Student: The starting design is a 93-residue minibinder against a DUF35 domain-containing protein from Alphaproteobacteria.

Target: MIEIAAALMLGASRTEVPPESWNCRNQIEVWCAADGCAATPAEESTPMDFWASADGSLSACAYSGCWEGRATVSASAGRLLWIGDNLPFASSVEGAAGDVTLLILAKDGVGFIRAGGIATPVLCRRALKAAD

Binder: GLNLTVEQKIRGSKKNKKNKDYTVKATAELDEDGDSVILTVTVTDEDGDVVKTVVLKIPVEQIKKHPNKPLLVPVDVDGISVVKVKHIDVEDN

Backbone model:
């Protein structure tokens, strides 16, 4: 009975514990192409939401949809990096995909994201993403 | 329902090419249940040829949460990764 109860608690922990995640938001919106960069005026900006987890899940979302998928995760001296290649756009019926790169400095949560033409600083917090 | 057509011009941004102009046409309709907007975006080059078509299905609830914000549409044409469609008004039944 004690071993069964302990195993159930450990089993639930192993299968139900969410991975460490980050939620990032941008206060400004910067777009870059090879010929230049520009900040979008606040009234013309679209809200975006970014999630990254230690297990390699990565998403970069606007309300029209998200680039979502698996990224290569690396860490060095408090710098956390997710590199997602050719991530699908989840709301796409007829697909478009894109590369997403997210850097987070773990000490203060300040980061940078590159997604499509977006090349913007972000503020990130540790968070649990709700399970789907 | 919902019917919306937006037409706008955008410029290619690849470094080593002439900056070409493209026409982006976006049309929107509600799906059969009225819960989602089906957004069709076509990108046409200067010769009138369609170079990209993207179809998105976007929940009406998400559009209503952001009534004056532009929609980001991934296109990946000539250094253009994303276009903005200014906004879509969802009209009542």

How does it sit?

Tutor: All structures and binding changes here are computed, not measured. Binder V55 and K57 pair backbones with the target's S91–E94 loop. Binder L72, P74 and V82 cover a hydrophobic patch including target W31, W67 and F89, while binder H66, K69 and L71 surround target Y63.

Student: What is the expected effect of binder mutations S13->Y + I58->E + L72->S + V82->E?

Tutor: Binding is expected to fall sharply below that of the parent, our running best. No reliable pose emerges, but replacing L72 and V82 with polar residues probably strips hydrophobic cover from target W31.

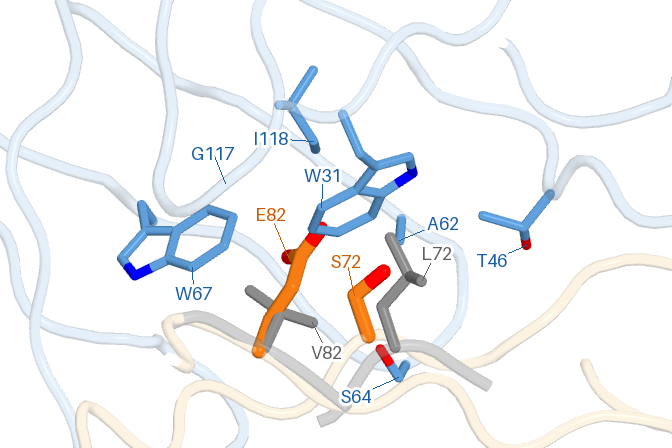
L72->S + V82->E overlaid on the parent's pose near target W31 and W67, with old side chains gray, new ones orange and target residues blue. Each close-up shows one of several predicted models, with close polar atoms joined by dashes; the text follows the consensus of the predictions, so the two can differ.

Student: Does V54->P + L56->V + L72->E raise, lower or preserve binding?

Tutor: It lowers predicted binding greatly, leaving the pose uncertain. Glutamate may bury a charge where L72 meets target W31 and M48, and proline could distort the pairing strand.

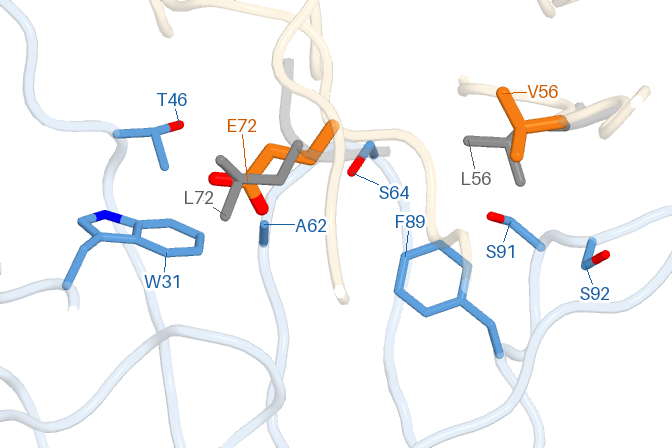
L72->E + L56->V overlaid on the parent's pose near target W31 and F89.

Student: How does K57->L + I58->V + L72->A affect complex formation?

Tutor: It is predicted to be disfavoured. The mutant's placement is unclear, but alanine is probably too short to fill leucine's space among target W31, T46, M48 and A62.

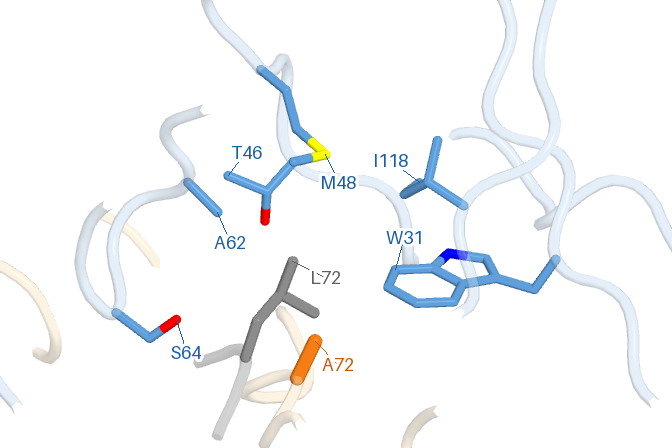
L72->A beside target W31, M48 and A62.

Student: What does S13->N + I58->T + L71->F do to the complex's strength?

Tutor: It weakens the modelled complex. The parent's I58 and L71 both touch target S64; the replacements may fit poorly there, though their contacts are unresolved.

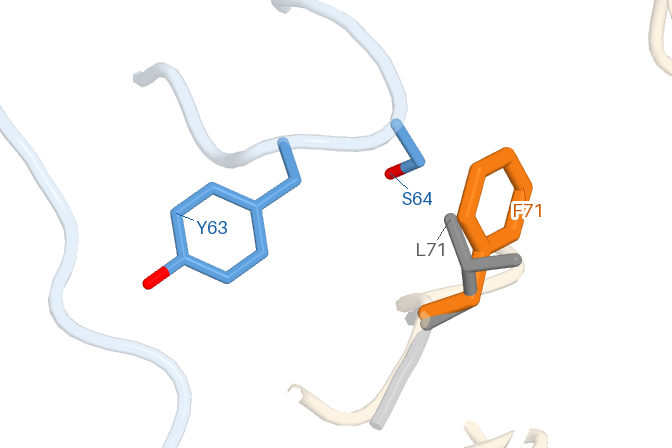
L71->F beside target Y63 and S64.

Student: Is binding gained or reduced with K15->I + L56->H + H66->V + V82->E?

Tutor: Greatly reduced, in the prediction, with no dependable pose. One suspect is glutamate replacing the valine against target W31 and W67.

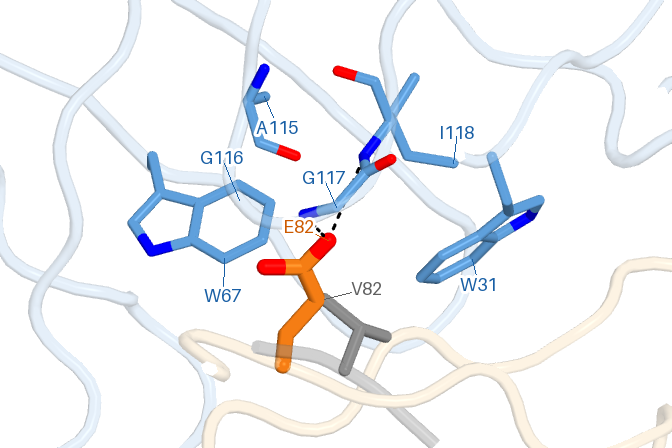
V82->E beside target W31 and W67.

Student: What should I expect from K15->E + L56->Q + Q62->H?

Tutor: Binding is expected to diminish steeply. The new geometry is uncertain, but polar glutamine probably suits target F89 less than leucine does.

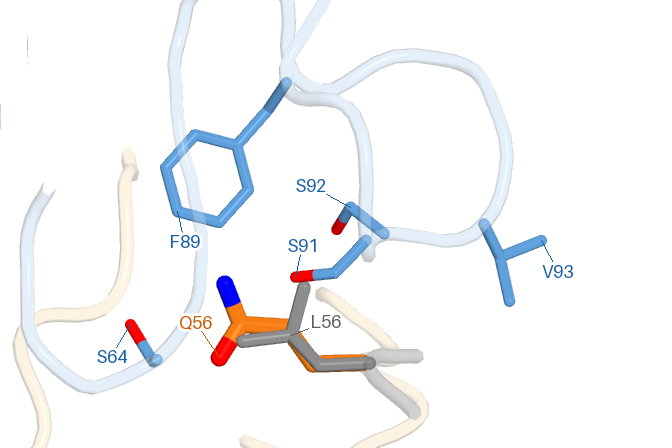
L56->Q beside target F89 and S92.

Student: Consider K52->L + L56->I + L71->F. Which way does binding move?

Tutor: Predicted binding drops, and the mutant cannot be placed reliably. Isoleucine branches nearer the backbone than leucine, so shape may matter against target F89, although L71->F could equally be responsible.

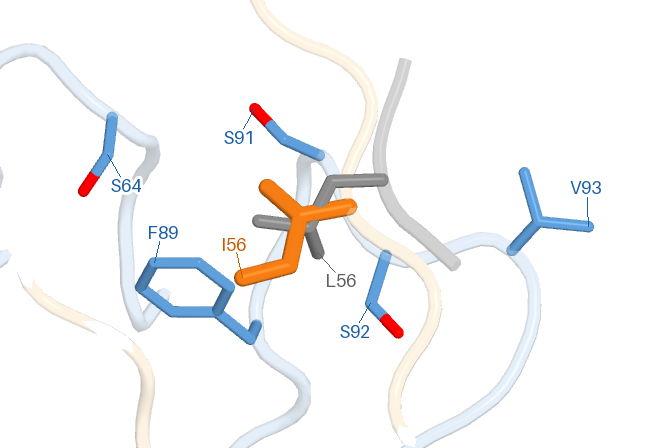
L56->I beside target F89 and S92.

Student: What is the outlook for complex formation with Q62->F + K69->Y + V82->I?

Tutor: It is predicted to be strongly disfavoured. The parent's K69 hydrogen-bonds to the backbone of target A42 and S45. Tyrosine probably cannot copy that, though no trustworthy pose confirms it.

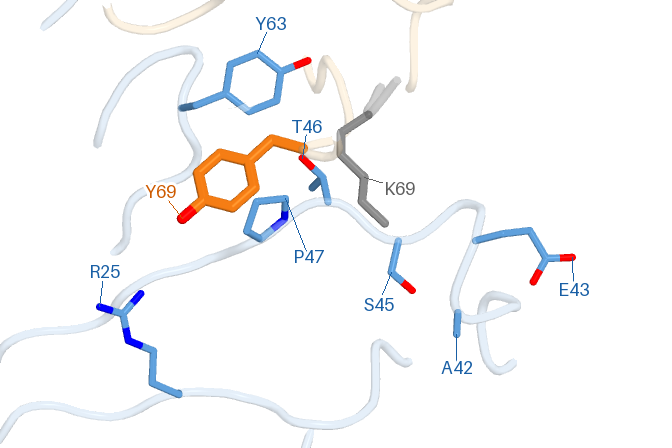
K69->Y overlaid on the parent's pose near target A42 and S45.

Student: What does L56->W + Q62->L + K84->R do to the complex?

Tutor: It is predicted to weaken it. With the arrangement unresolved, I can only suggest that tryptophan crowds target F89, or that arginine alters K84's salt bridge to target E29.

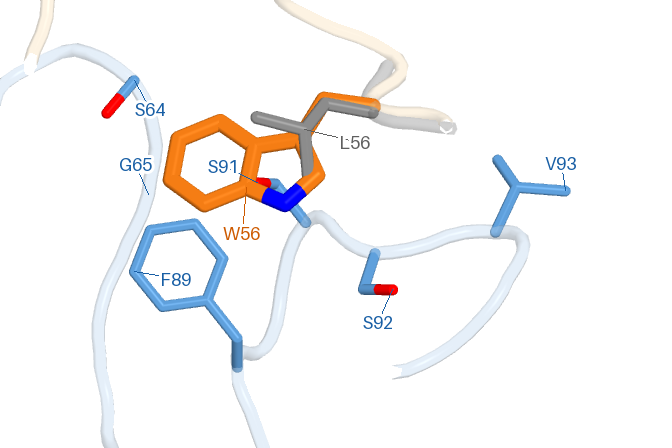
L56->W overlaid on the parent's pose near target F89 and S92.

Student: Does V54->L + L56->Y + P74->V gain or lose binding?

Tutor: A large loss is predicted, with no settled pose. The parent's P74 rests against target W67, F89 and A96, and valine may lack the ring's fit and rigidity.

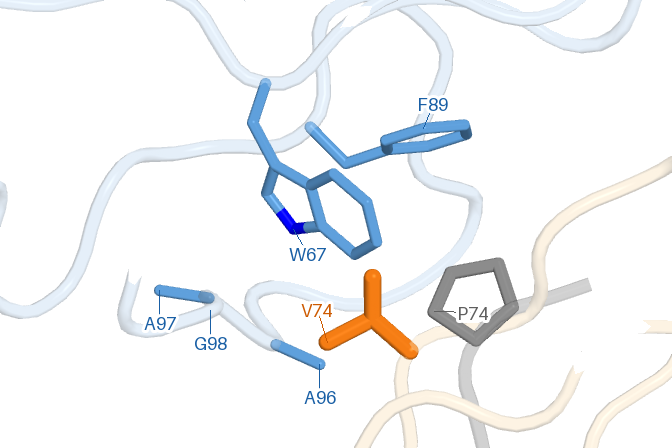
P74->V beside target W67, F89 and A96.

Student: What effect is expected from L56->E + I58->L + P70->I?

Tutor: Much weaker binding is expected. New contacts are unknown, but glutamate may put charge against target F89, and losing P70 may loosen backbone hydrogen bonds to target T46 and Y63.

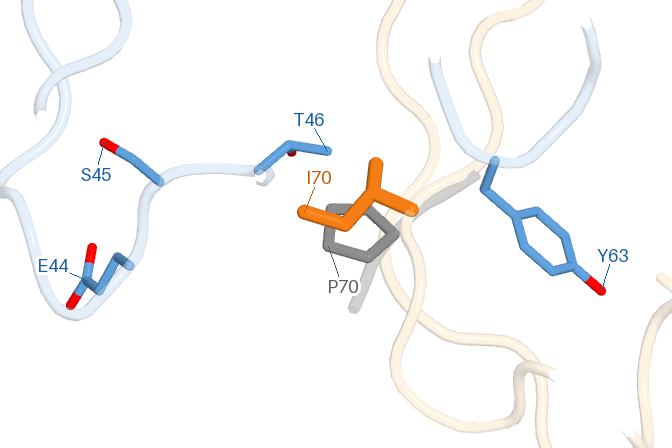
P70->I beside target E44, T46 and Y63.

Student: Does P70->L + L71->Y + L72->M + P74->A raise or lower binding?

Tutor: It lowers computed binding severely, and no clear pose results. Four contacting residues change together, and removing both prolines may make this central stretch too flexible.

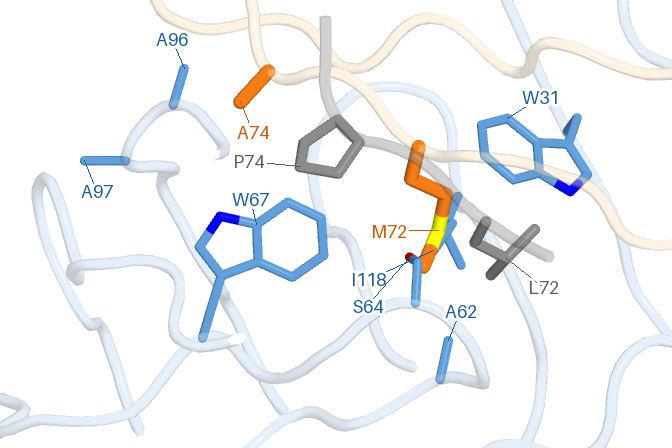
L72->M + P74->A beside target W31, W67 and A96.

Student: How does complex formation respond to L71->V + V75->L + V82->S?

Tutor: It is predicted to be strongly favoured, and this mutant becomes the parent. S82 gives up target W31 but keeps W67, touches G116 and hydrogen-bonds to the G117 backbone. A small hydroxyl plausibly suits this edge of the patch. Binder V71 retains target Y63, and binder L75 grazes target A96 and A97. No mutation can be credited alone.

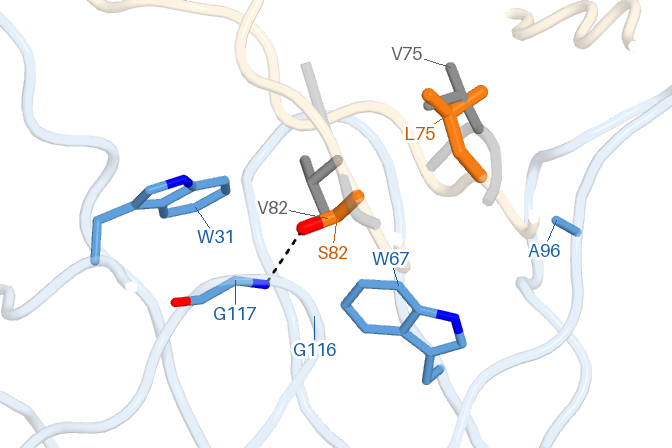
V82->S + V75->L beside target W67, A96 and G117.

Student: What does Q62->S + K69->N + V71->I + L72->M do to the complex's strength?

Tutor: It greatly weakens the modelled complex. S62 scarcely reaches target Y63, N69 trades a hydrogen bond to target A42 for one to S45, and M72 gains target W31 but loses T46 and M48. Binder P70 also loses its bond to target T46, suggesting a looser hold on that loop.

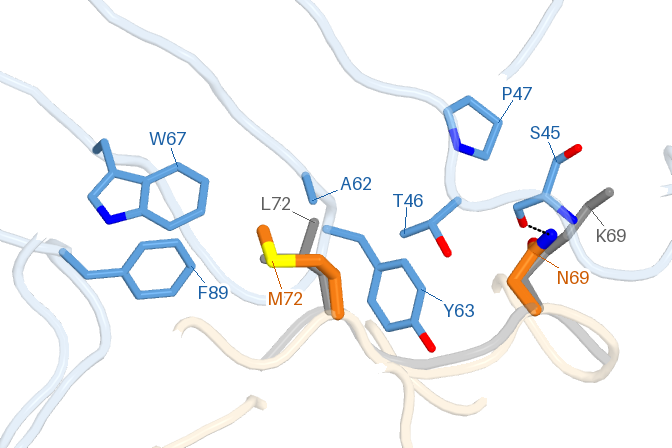
L72->M + K69->N beside target S45, T46 and W67.

Student: Is binding gained or reduced with Q62->Y + L72->Q + K84->M?

Tutor: Heavily reduced, by prediction. The pose is doubtful, but methionine cannot keep the salt bridge to target E29, and glutamine probably suits L72's hydrophobic site poorly.

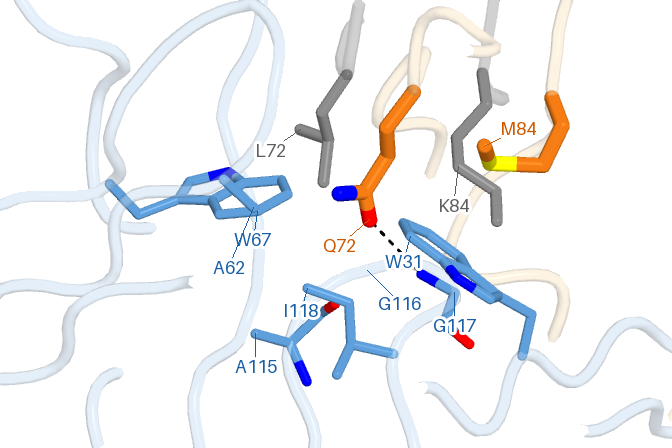
L72->Q + K84->M beside target W31, A62 and W67.

Student: What is expected of K15->L + K17->E + Q62->R + H66->Y?

Tutor: It is expected to enhance binding, and all four mutations carry forward. R62 keeps contact with target Y63 and adds a hydrogen bond to its backbone, while Y66 reaches target P47 as well as Y63. Their greater reach may explain the gain, though binder S13 also picks up target A33 and A34. L15 only brushes the target, and E17 makes no lasting contact.

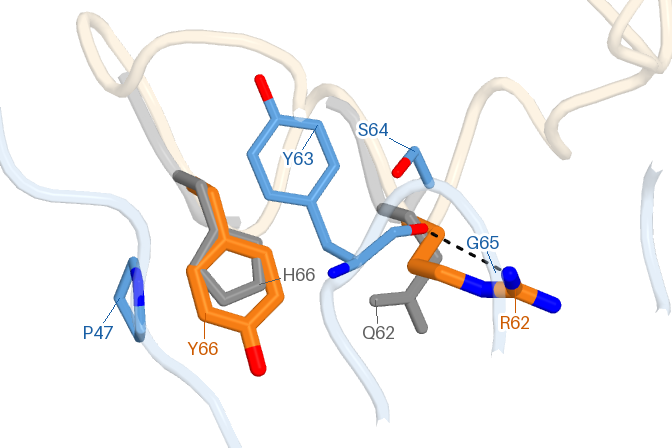
H66->Y + Q62->R beside target P47 and Y63.

Student: Consider V55->I + L72->P + S82->F. Does binding rise, fall or hold?

Tutor: It falls sharply in the prediction. I55 keeps valine's contacts, but P72 loses target T46, A62, W67 and F89, and F82 loses the hydrogen bond to target G117. Those losses probably outweigh the contacts gained.

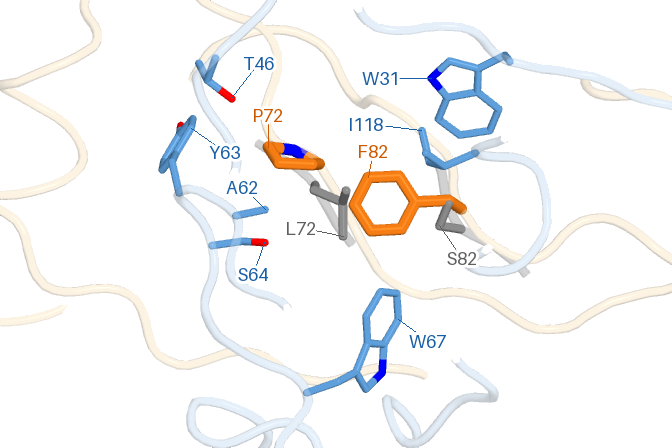
L72->P + S82->F beside target W31, A62 and W67.

Student: How does V55->G + P70->H + S82->D affect complex formation?

Tutor: It is predicted to be heavily disfavoured. G55 keeps backbone pairing with target V93 and E94 but no longer packs against them, and H70 loses the backbone bond to target Y63. D82 still bonds to target G117, although its charge may be costly beside the tryptophans.

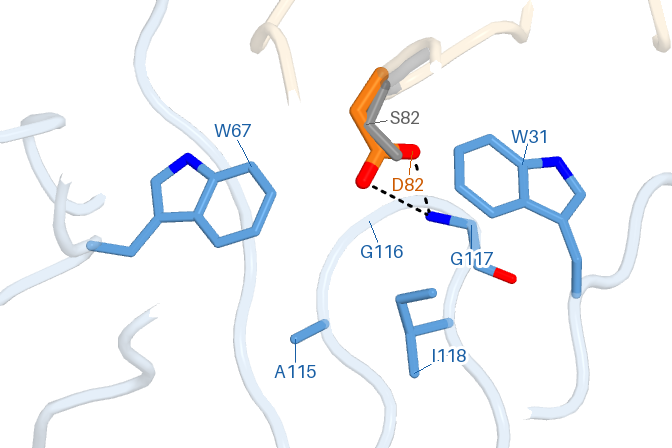
S82->D beside target W31, W67 and G117.

Student: What does I63->Y + S81->E + E91->D do to the complex?

Tutor: It strengthens the modelled complex, and the mutations are kept. The binder's new Y63 leans on target Y63, which isoleucine hardly reaches, and binder H87 joins in; this may explain the gain. E81 loses a hydrogen bond to target G116 and approaches like-charged D99, offering no obvious benefit. Binder D91 has no stable contact.

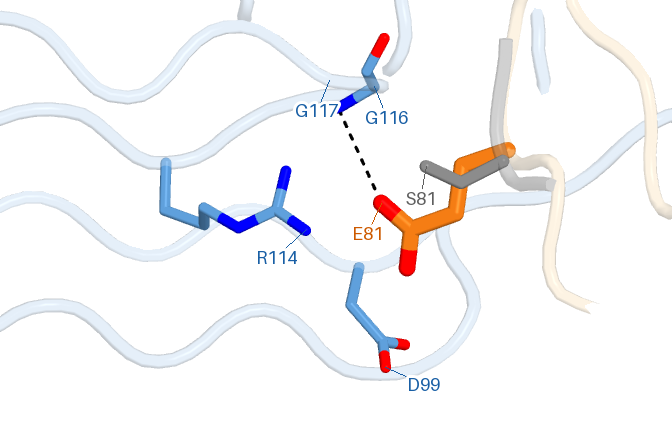
S81->E beside target D99, R114 and G116.

Student: Which design is best overall?

Tutor: This one, with a confident interface and far better predicted binding than the start. It carries K15->L + K17->E + Q62->R + I63->Y + H66->Y + L71->V + V75->L + S81->E + V82->S + E91->D.

Sequence: GLNLTVEQKIRGSKLNEKNKDYTVKATAELDEDGDSVILTVTVTDEDGDVVKTVVLKIPVERYKKYPNKPVLVPLDVDGIESVKVKHIDVDDN

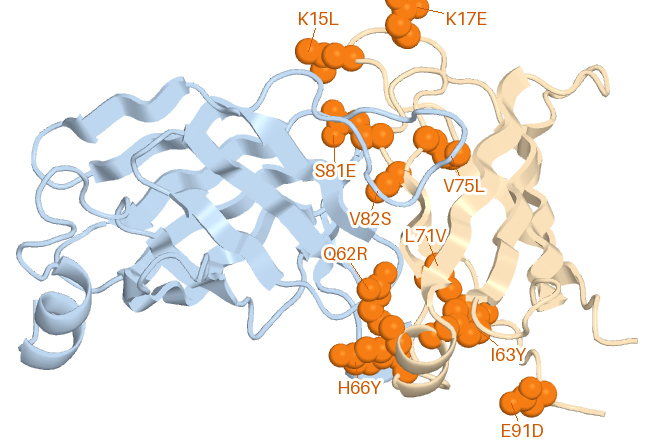
The final complex, with the target pale blue, the binder pale orange and mutated side chains as orange spheres.

Student: What does this target want from a binder?

Tutor: The predictions favour binder L56, L72 and P74 on the hydrophobic patch, backbone pairing through V55 and K57, K69 and P70 along target A42–P47, and K84 opposite target E29. They also favour a small hydroxyl at binder position 82, with arginine at 62, tyrosines at 63 and 66, and valine at 71 around the target's Y63.

They discourage replacing L56, L72, P70 or P74, aromatics at 71, and acidic or bulky residues at 82. Because the mutations come in groups, each single-position preference remains an inference.